Student: What chemical problem does this site pose?

Tutor: The target, an Asp23/Gls24 family envelope stress response protein from Agrococcus, presents a strand edge beside loops and a helix. A binder must satisfy exposed backbone groups and cover greasy side chains while living with charges of both signs. The structures and binding effects we discuss all come from computation, not measurement.

Student: The target sequence is MTEGQQRVECGGRTSISARSLHAIATRLASEAARTRDSDVSLNLSDDNGLLRAAVRLPLAVAPLGQPVMERAHGIRTAITEGMQRFADRAVSAVDVRFEGVNLPQERRVR

The starting binder, a 65-residue miniprotein, is NIYIKPPSPFYFPEDSSIEEQIEILKEIKKFLEKVKKKVKDKEIRKLLIKQIKQIDKEIEKLENQ

In silico complex, binder last:
């Protein structure tokens, strides 16, 4: 007798909404780039069951900034690993576009 | 922060070739030089100079592969 487990549709295909996926990916990108969520423009699309992410965000110029290629790689890695970990979604590609340069504001000295 | 928008985004495709990476870095360098001409704050100019030198080192590494 093996009827002890009922697999009802209530949990059969649990999916995170497109809005939630977008919010998760945006947060991952902004944290990796050390920028605000509002500075990130992100598009998610379907690639045969995998996610493709197109990310546009500013390039920040800071005293301890990393090389540009390392930043692009870091953003890719954060989205790829984070979407798998937090949303259980595999990512096939992350396109990173730096649109603009953020400079630090002048600090007032007393 | 001060945001300055270039004419087009600096695109890093996942499978870019070494030559494409070098061209993108050169475009970023050109844009930062342009930004540097407009910025008068000495400390911000020092940061821009440092970033430009770092980009030159990135390009040099790629050219030596």
């Amino acid at each position: 007798m093996t009827e002890g487990q009922q697999r009802v549709e209530c949990g059969g295909r649990t999916s995170i909404s497109a809005r939630s996926l977008h919010a998760i990916a945006t947060r991952l990108a902004s944290e990796a780039a050390r920028t605000r969520d509002s500075d990130v423009s992100l598009n998610l699309s379907d690639d045969n069951g995998l996610l493709r992410a197109a990310v546009r965000l500013p390039l920040a110029v800071a005293p301890l900034g990393q090389p540009v290629m390392e930043r692009a790689h870091g953003i890719r890695t954060a989205i790829t690993e984070g979407m798998q970990r937090f949303a259980d979604r595999a990512v096939s590609a992350v396109d990173v576009r730096f649109e603009g340069v953020n400079l630090p504001q002048e600090r007032r000295v007393r | 922060n001060i945001y300055i928008k270039p004419p087009s985004p600096f695109y890093f495709p996942e499978d870019s070739s070494i030559e494409e990476q070098i061209e993108i870095l050169k475009e970023i360098k050109k844009f930062l030089e342009k930004v540097k001409k407009k910025v008068k704050d000495k400390e911000i100019r020092k940061l821009l100079i440092k970033q430009i030198k770092q980009i030159d080192k990135e390009i040099e590494k790629l050219e030596n592969q």

How do they fit together?

Tutor: The binder's short strands pair with the target's backbone between V96 and L103. Its helices lie against the target's P63 loop, V68, M69, V101 and L103.

Student: Assume we introduce Y3F and L47A into the binder. Is binding predicted to drop?

Tutor: No, it is predicted to stay level. In the first strand, F3 still rests against the target's P58, E99 and G100, but lacks tyrosine's hydrogen bond to the E99 backbone. In the second helix, L47 covers the target's P63 and P104, whereas alanine only grazes the P63 loop. Binder V35 gains contact with target L103. We keep the starting design.

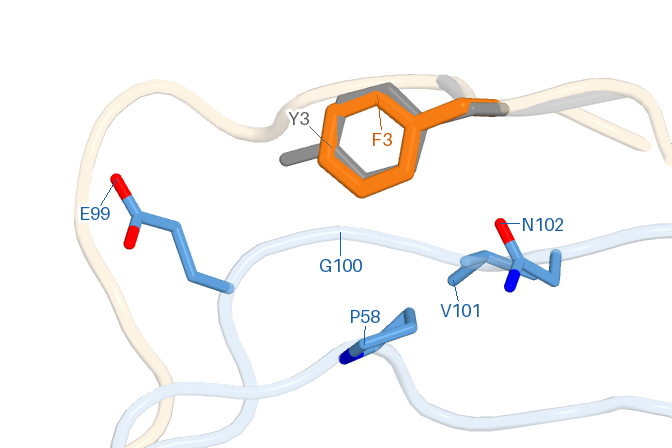
Y3F near target P58, E99 and G100, with the old side chain gray, the new one orange and target residues blue. In every panel, a dashed line is a polar contact in that particular model; the text counts only contacts that most of the models share.

Student: Should E58R be considered a downgrade?

Tutor: Yes, a large predicted downgrade. From the second helix, E58 hydrogen-bonds to the backbone of target V68 and M69, where a helix begins. Such a spot offers free amide NH groups and a partial positive charge. Arginine probably suits neither, and the mutant has no reliably modelled binding arrangement.

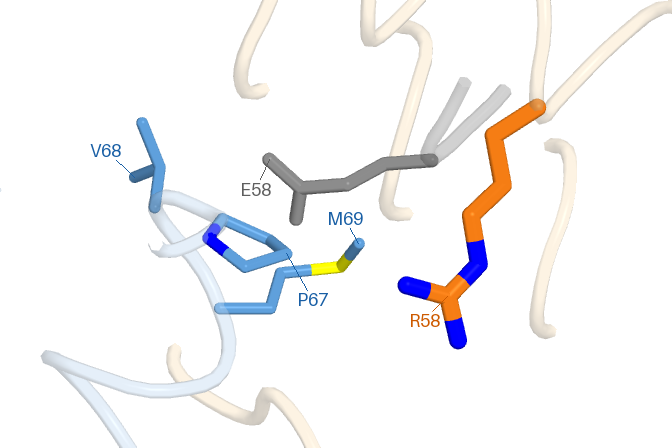
E58R with target P67, V68 and M69.

Student: Do D41S and E43T together enhance binding?

Tutor: Yes, predicted binding improves. D41, in a binder loop, sits near the like-charged target E106, while E43, in the second helix, makes no lasting contact. Serine and threonine both hydrogen-bond to E106. Trading acids for hydroxyls plausibly relieves repulsion, though we cannot divide the credit. This becomes the best design so far, and we carry both mutations forward.

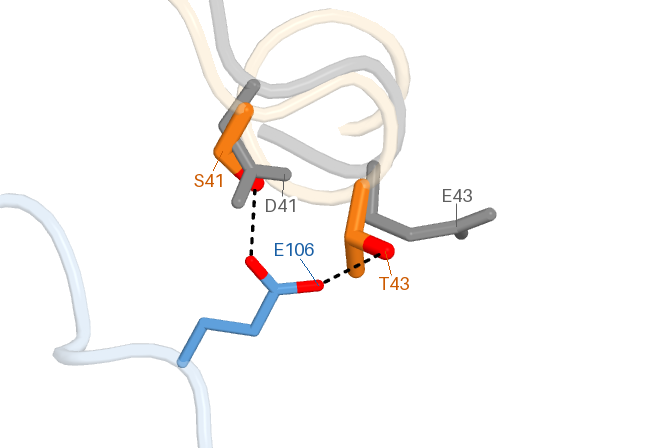
D41S and E43T beside target E106.

Student: Suppose we add I44Y. Is binding expected to fall?

Tutor: Yes, it is expected to fall. I44, in the second helix, leans against target L103. Tyrosine keeps that contact, reaches P104 and E106, and hydrogen-bonds to the P104 backbone. Those additions don't explain the loss; perhaps a compact aliphatic group fits better here.

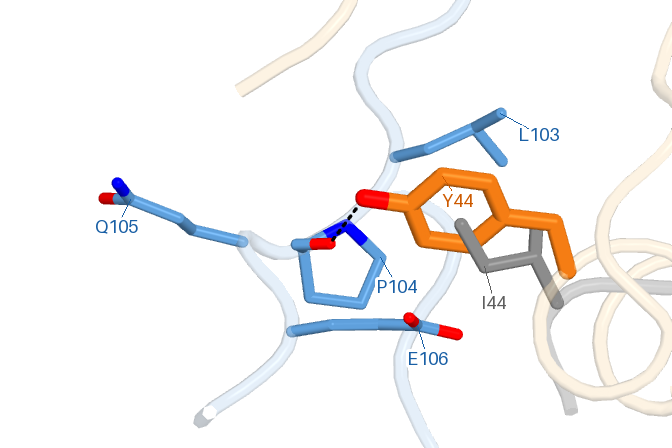
I44Y with target L103, P104 and E106.

Student: Would E58P be a step down from the best design so far?

Tutor: Yes, a steep one in the predictions, with no dependable placement on the target. Proline cannot replace glutamate's hydrogen bonds to the V68 and M69 backbone, and it may also distort the binder's helix.

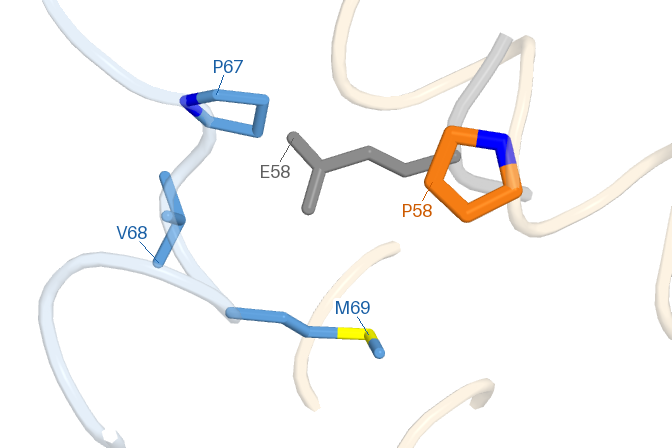
E58P with target P67, V68 and M69.

Student: Does Y11E strengthen binding?

Tutor: No, predicted binding is essentially unaltered. Y11, in the second strand, lies across the target's D95 and R97. Glutamate leaves D95 and forms a salt bridge with R97, apparently an even exchange for the ring's contact.

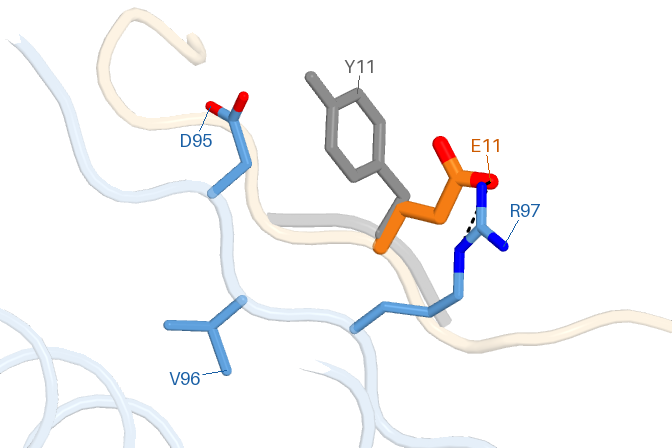
Y11E opposite target D95 and R97.

Student: With Y11N instead, is binding predicted to weaken?

Tutor: No, it is predicted to hold steady. Asparagine also leaves D95, but touches and hydrogen-bonds to R97. Aromatic, acidic and neutral polar side chains all seem acceptable here, so Y11 stays.

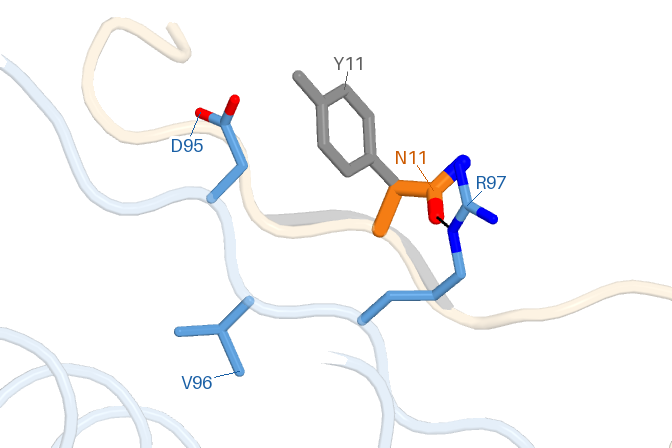
Y11N opposite target D95 and R97.

Student: Does I28M count as a downgrade?

Tutor: No, it is predicted to be a lateral move. From the first helix, I28 only brushes the target's L59 and V68. The longer methionine settles against V68 and F98, but this extra hydrophobic contact brings no clear benefit.

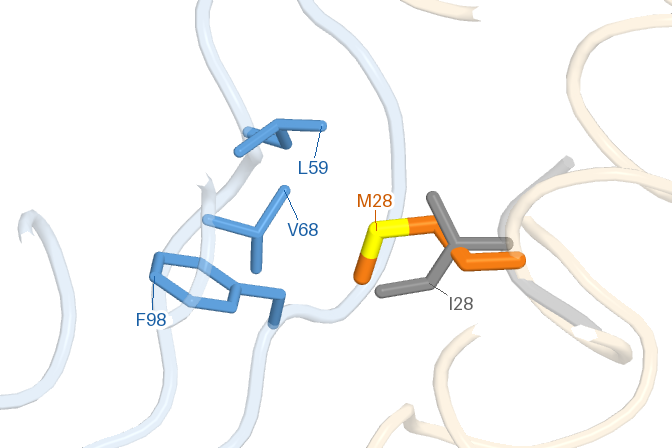
I28M near target L59, V68 and F98.

Student: Does P6A improve binding?

Tutor: Yes, binding is predicted to improve. In the loop between the binder's strands, P6 rests against target G100. Proline has no amide hydrogen to donate; alanine does, and A6 makes a backbone-to-backbone hydrogen bond with target E99. That probably extends the strand pairing, outweighing the loss of binder K50's bond to the target's P63 backbone. P6A joins the best design so far.

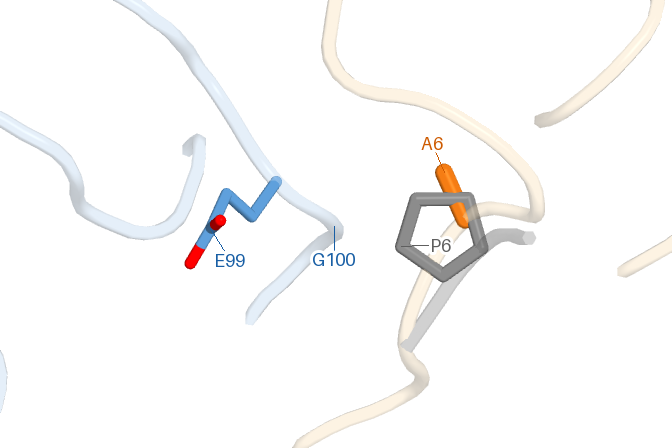
P6A alongside target E99 and G100.

Student: Assume F31Y comes next. Does predicted binding drop?

Tutor: No, it stays level. Either ring, projecting from the first helix, covers the target's G100 and V101, and the added hydroxyl finds no hydrogen-bonding partner on the target. Binder Y3 loses its bond to the E99 backbone without evident cost.

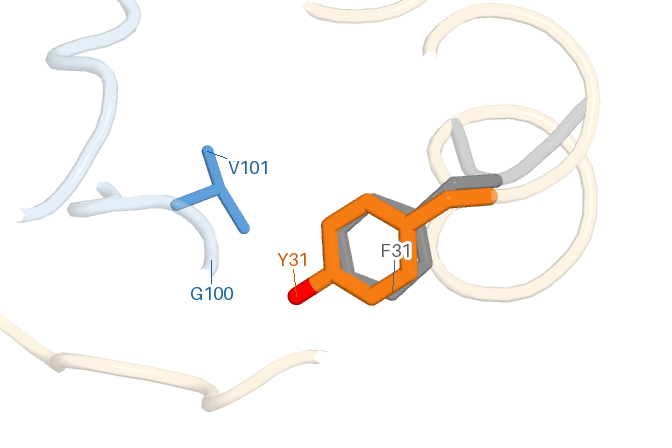
F31Y against target G100 and V101.

Student: Should we regard E58I as a downgrade?

Tutor: Yes, a predicted downgrade, though milder than with arginine or proline. Isoleucine still touches target P67 but cannot hydrogen-bond to the V68 and M69 backbone. Binder L25 also loses contact with those residues, and L32 with V101. All these replacements lack glutamate's carboxylate, which suggests that it anchors this region.

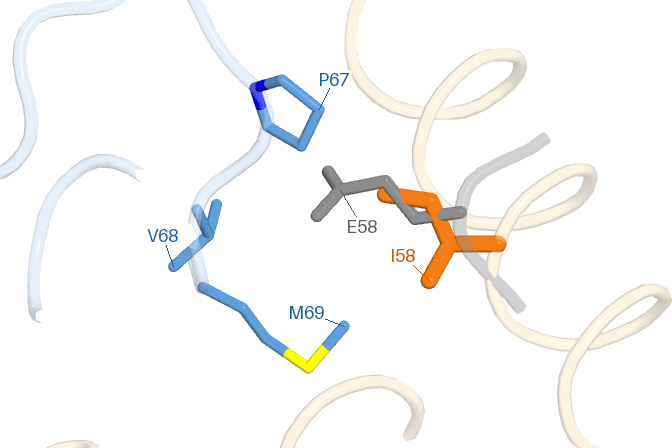
E58I with target P67, V68 and M69.

Student: Does P9D enhance binding?

Tutor: No, the prediction is about the same. P9, just before the second strand, touches target R97. Aspartate forms salt bridges with R56 and R97, and binder K5 pairs with target E99. Surface charges are already well solvated by water, which may be why pairing them gains so little.

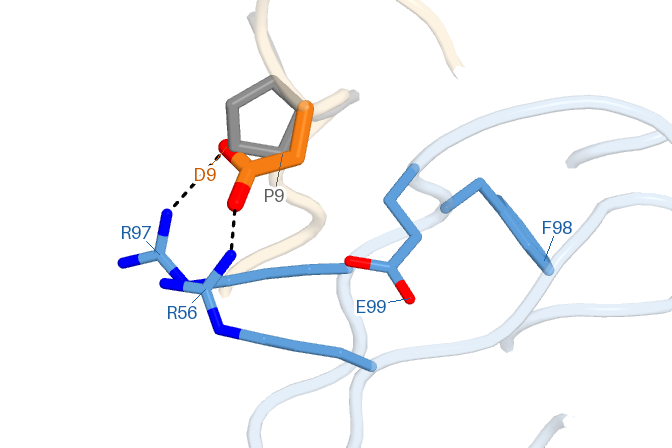
P9D near target R56, R97 and E99.

Student: If we make I2L, is binding expected to suffer?

Tutor: No, it is expected to stay level. This first-strand position keeps its backbone hydrogen bond with target L103, and leucine adds contact with that residue. The backbone pairing, available to either amino acid, seems to matter more.

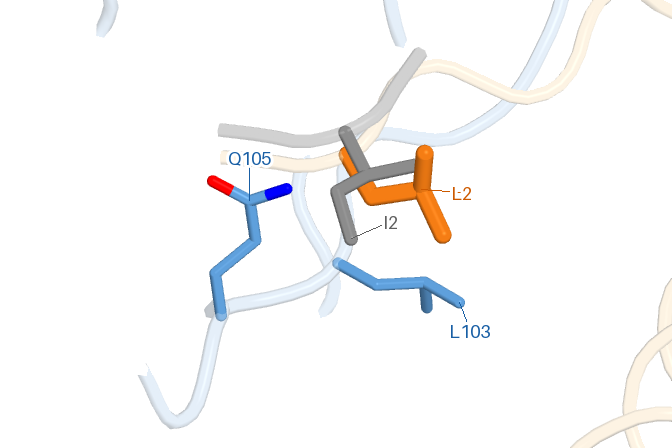
I2L beside target L103 and Q105.

Student: Is Y3A a step backward?

Tutor: No, a sideways step in the predictions. Alanine gives up tyrosine's contacts with the target's P58, E99 and G100, and merely skims V101 and N102. Meanwhile binder K5 forms a salt bridge with E99, and K50 regains its bond to the P63 backbone. These may compensate, or the ring may contribute little.

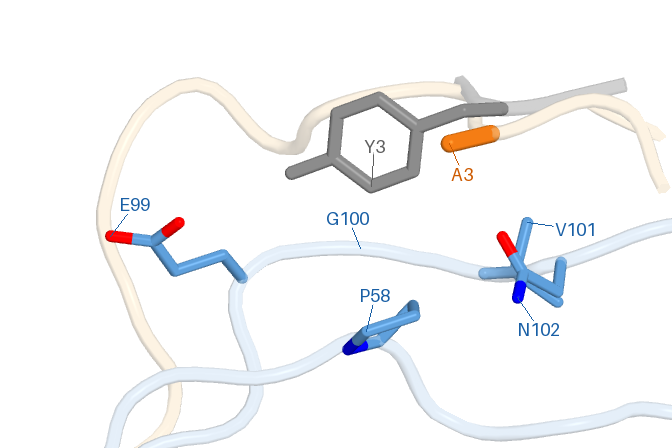
Y3A with target P58, E99, G100, V101 and N102.

Student: Does E14K make binding stronger?

Tutor: No, predicted binding barely moves. E14, in the loop after the second strand, lies against target R76, and so does lysine. Tolerance of a charge reversal suggests that attraction to R76 counts for little here.

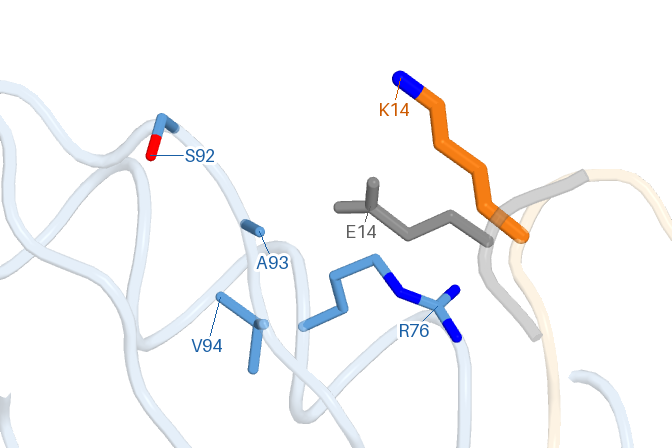
E14K near target R76 and A93.

Student: Assume E14H instead. Is binding predicted to drop?

Tutor: No, it is predicted to rise greatly. Histidine leaves R76, nestles against target A93 and hydrogen-bonds to D95 through both its side chain and its backbone. Binder P13 gains a backbone hydrogen bond to R76, although F31 loses contact with G100 and L32 with V101. The ring seems to secure this end of the interface in a way neither flexible, charged side chain does. We carry E14H into the best design so far.

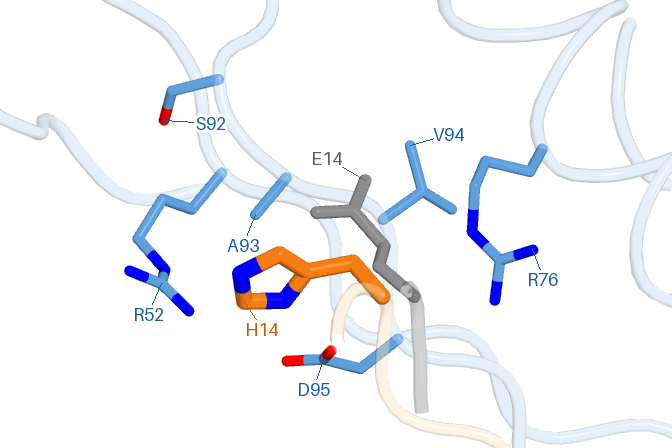
E14H with target R76, A93 and D95.

Student: Should S41L be considered a downgrade?

Tutor: No, it is predicted to be roughly equivalent. Leucine replaces serine's hydrogen bond to target E106 with simple contact. That bond therefore looks dispensable, and being uncharged may matter more at this position. We keep serine.

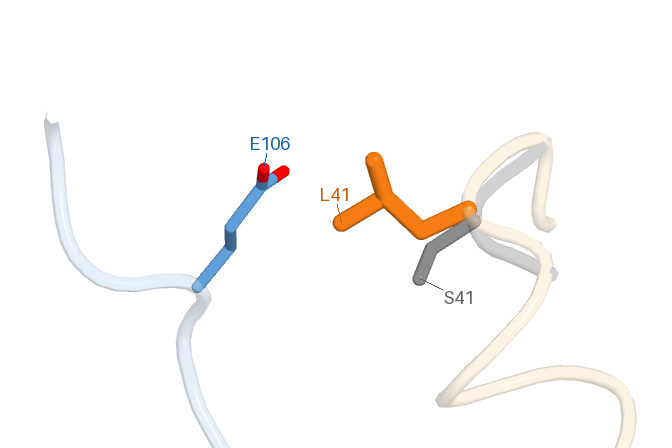
S41L beside target E106.

Student: Does Q21D improve binding?

Tutor: No, predicted binding is about unchanged. Glutamine and aspartate both touch target M69 from the first helix, so the contact seems to tolerate a shorter, charged side chain.

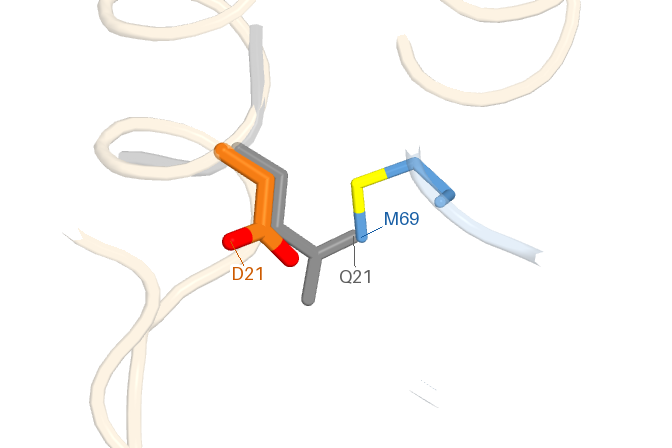
Q21D against target M69.

Student: Suppose we combine H14S and S41D. Is binding predicted to drop?

Tutor: Yes, it is predicted to drop. S14 keeps the backbone hydrogen bond to target D95 but loses histidine's side-chain bond and its contact with A93. D41 loses serine's bond to E106 and restores an acid to that loop. Either mutation could be responsible, or both, and we keep neither.

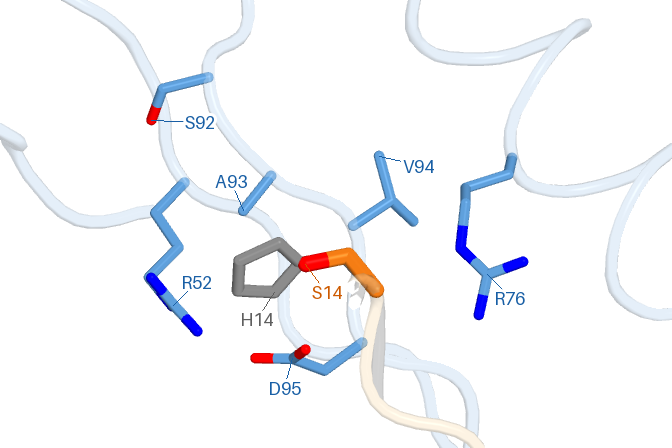
H14S with target R76, A93 and D95.

Student: Which design comes out best overall?

Tutor: The one carrying P6A, E14H, D41S and E43T. It has a confidently modelled interface and is predicted to bind far better than the start. Its sequence is NIYIKAPSPFYFPHDSSIEEQIEILKEIKKFLEKVKKKVKSKTIRKLLIKQIKQIDKEIEKLENQ

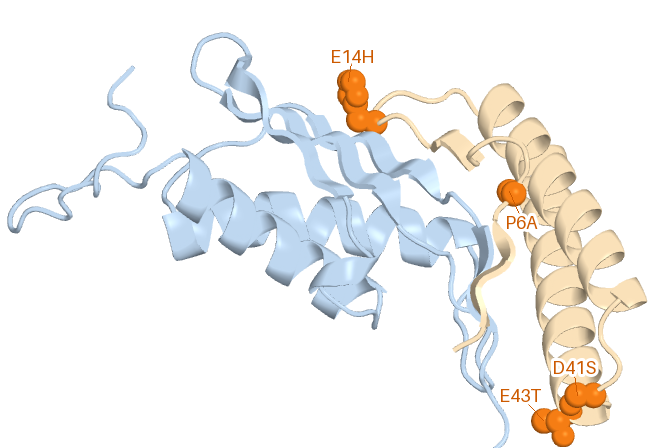
The whole final complex, with the target pale blue, the binder pale orange and side chains that differ from the start as orange spheres.

Student: So what does this target want from a binder?

Tutor: The predictions favor backbone pairing along the target's exposed edge: binder I2 with L103, I4 with V101, A6 with E99, F10 with F98 and F12 with V96. Alanine beats proline at position 6, probably by freeing the backbone to join in. At position 14 they favor histidine, which reaches target A93 and D95, and at 58 glutamate, which caps the target helix at V68 and M69.

Hydrophobic side chains fill out the modelled interface. Binder F12, L25 and I55 gather around target V68, F31 covers V101, and I44 and L48 meet L103, though most of these are not varied here. Near target E106, the predictions favor uncharged residues at 41 and 43 taken together, even though T43 keeps no steady contact in the final model.

They disfavor arginine, proline or isoleucine at 58 and tyrosine at 44. Binder positions 2, 3, 9, 11, 21, 28 and 31 tolerate the substitutions tried, so an extra salt bridge or greasy contact is not in itself enough to improve predicted binding.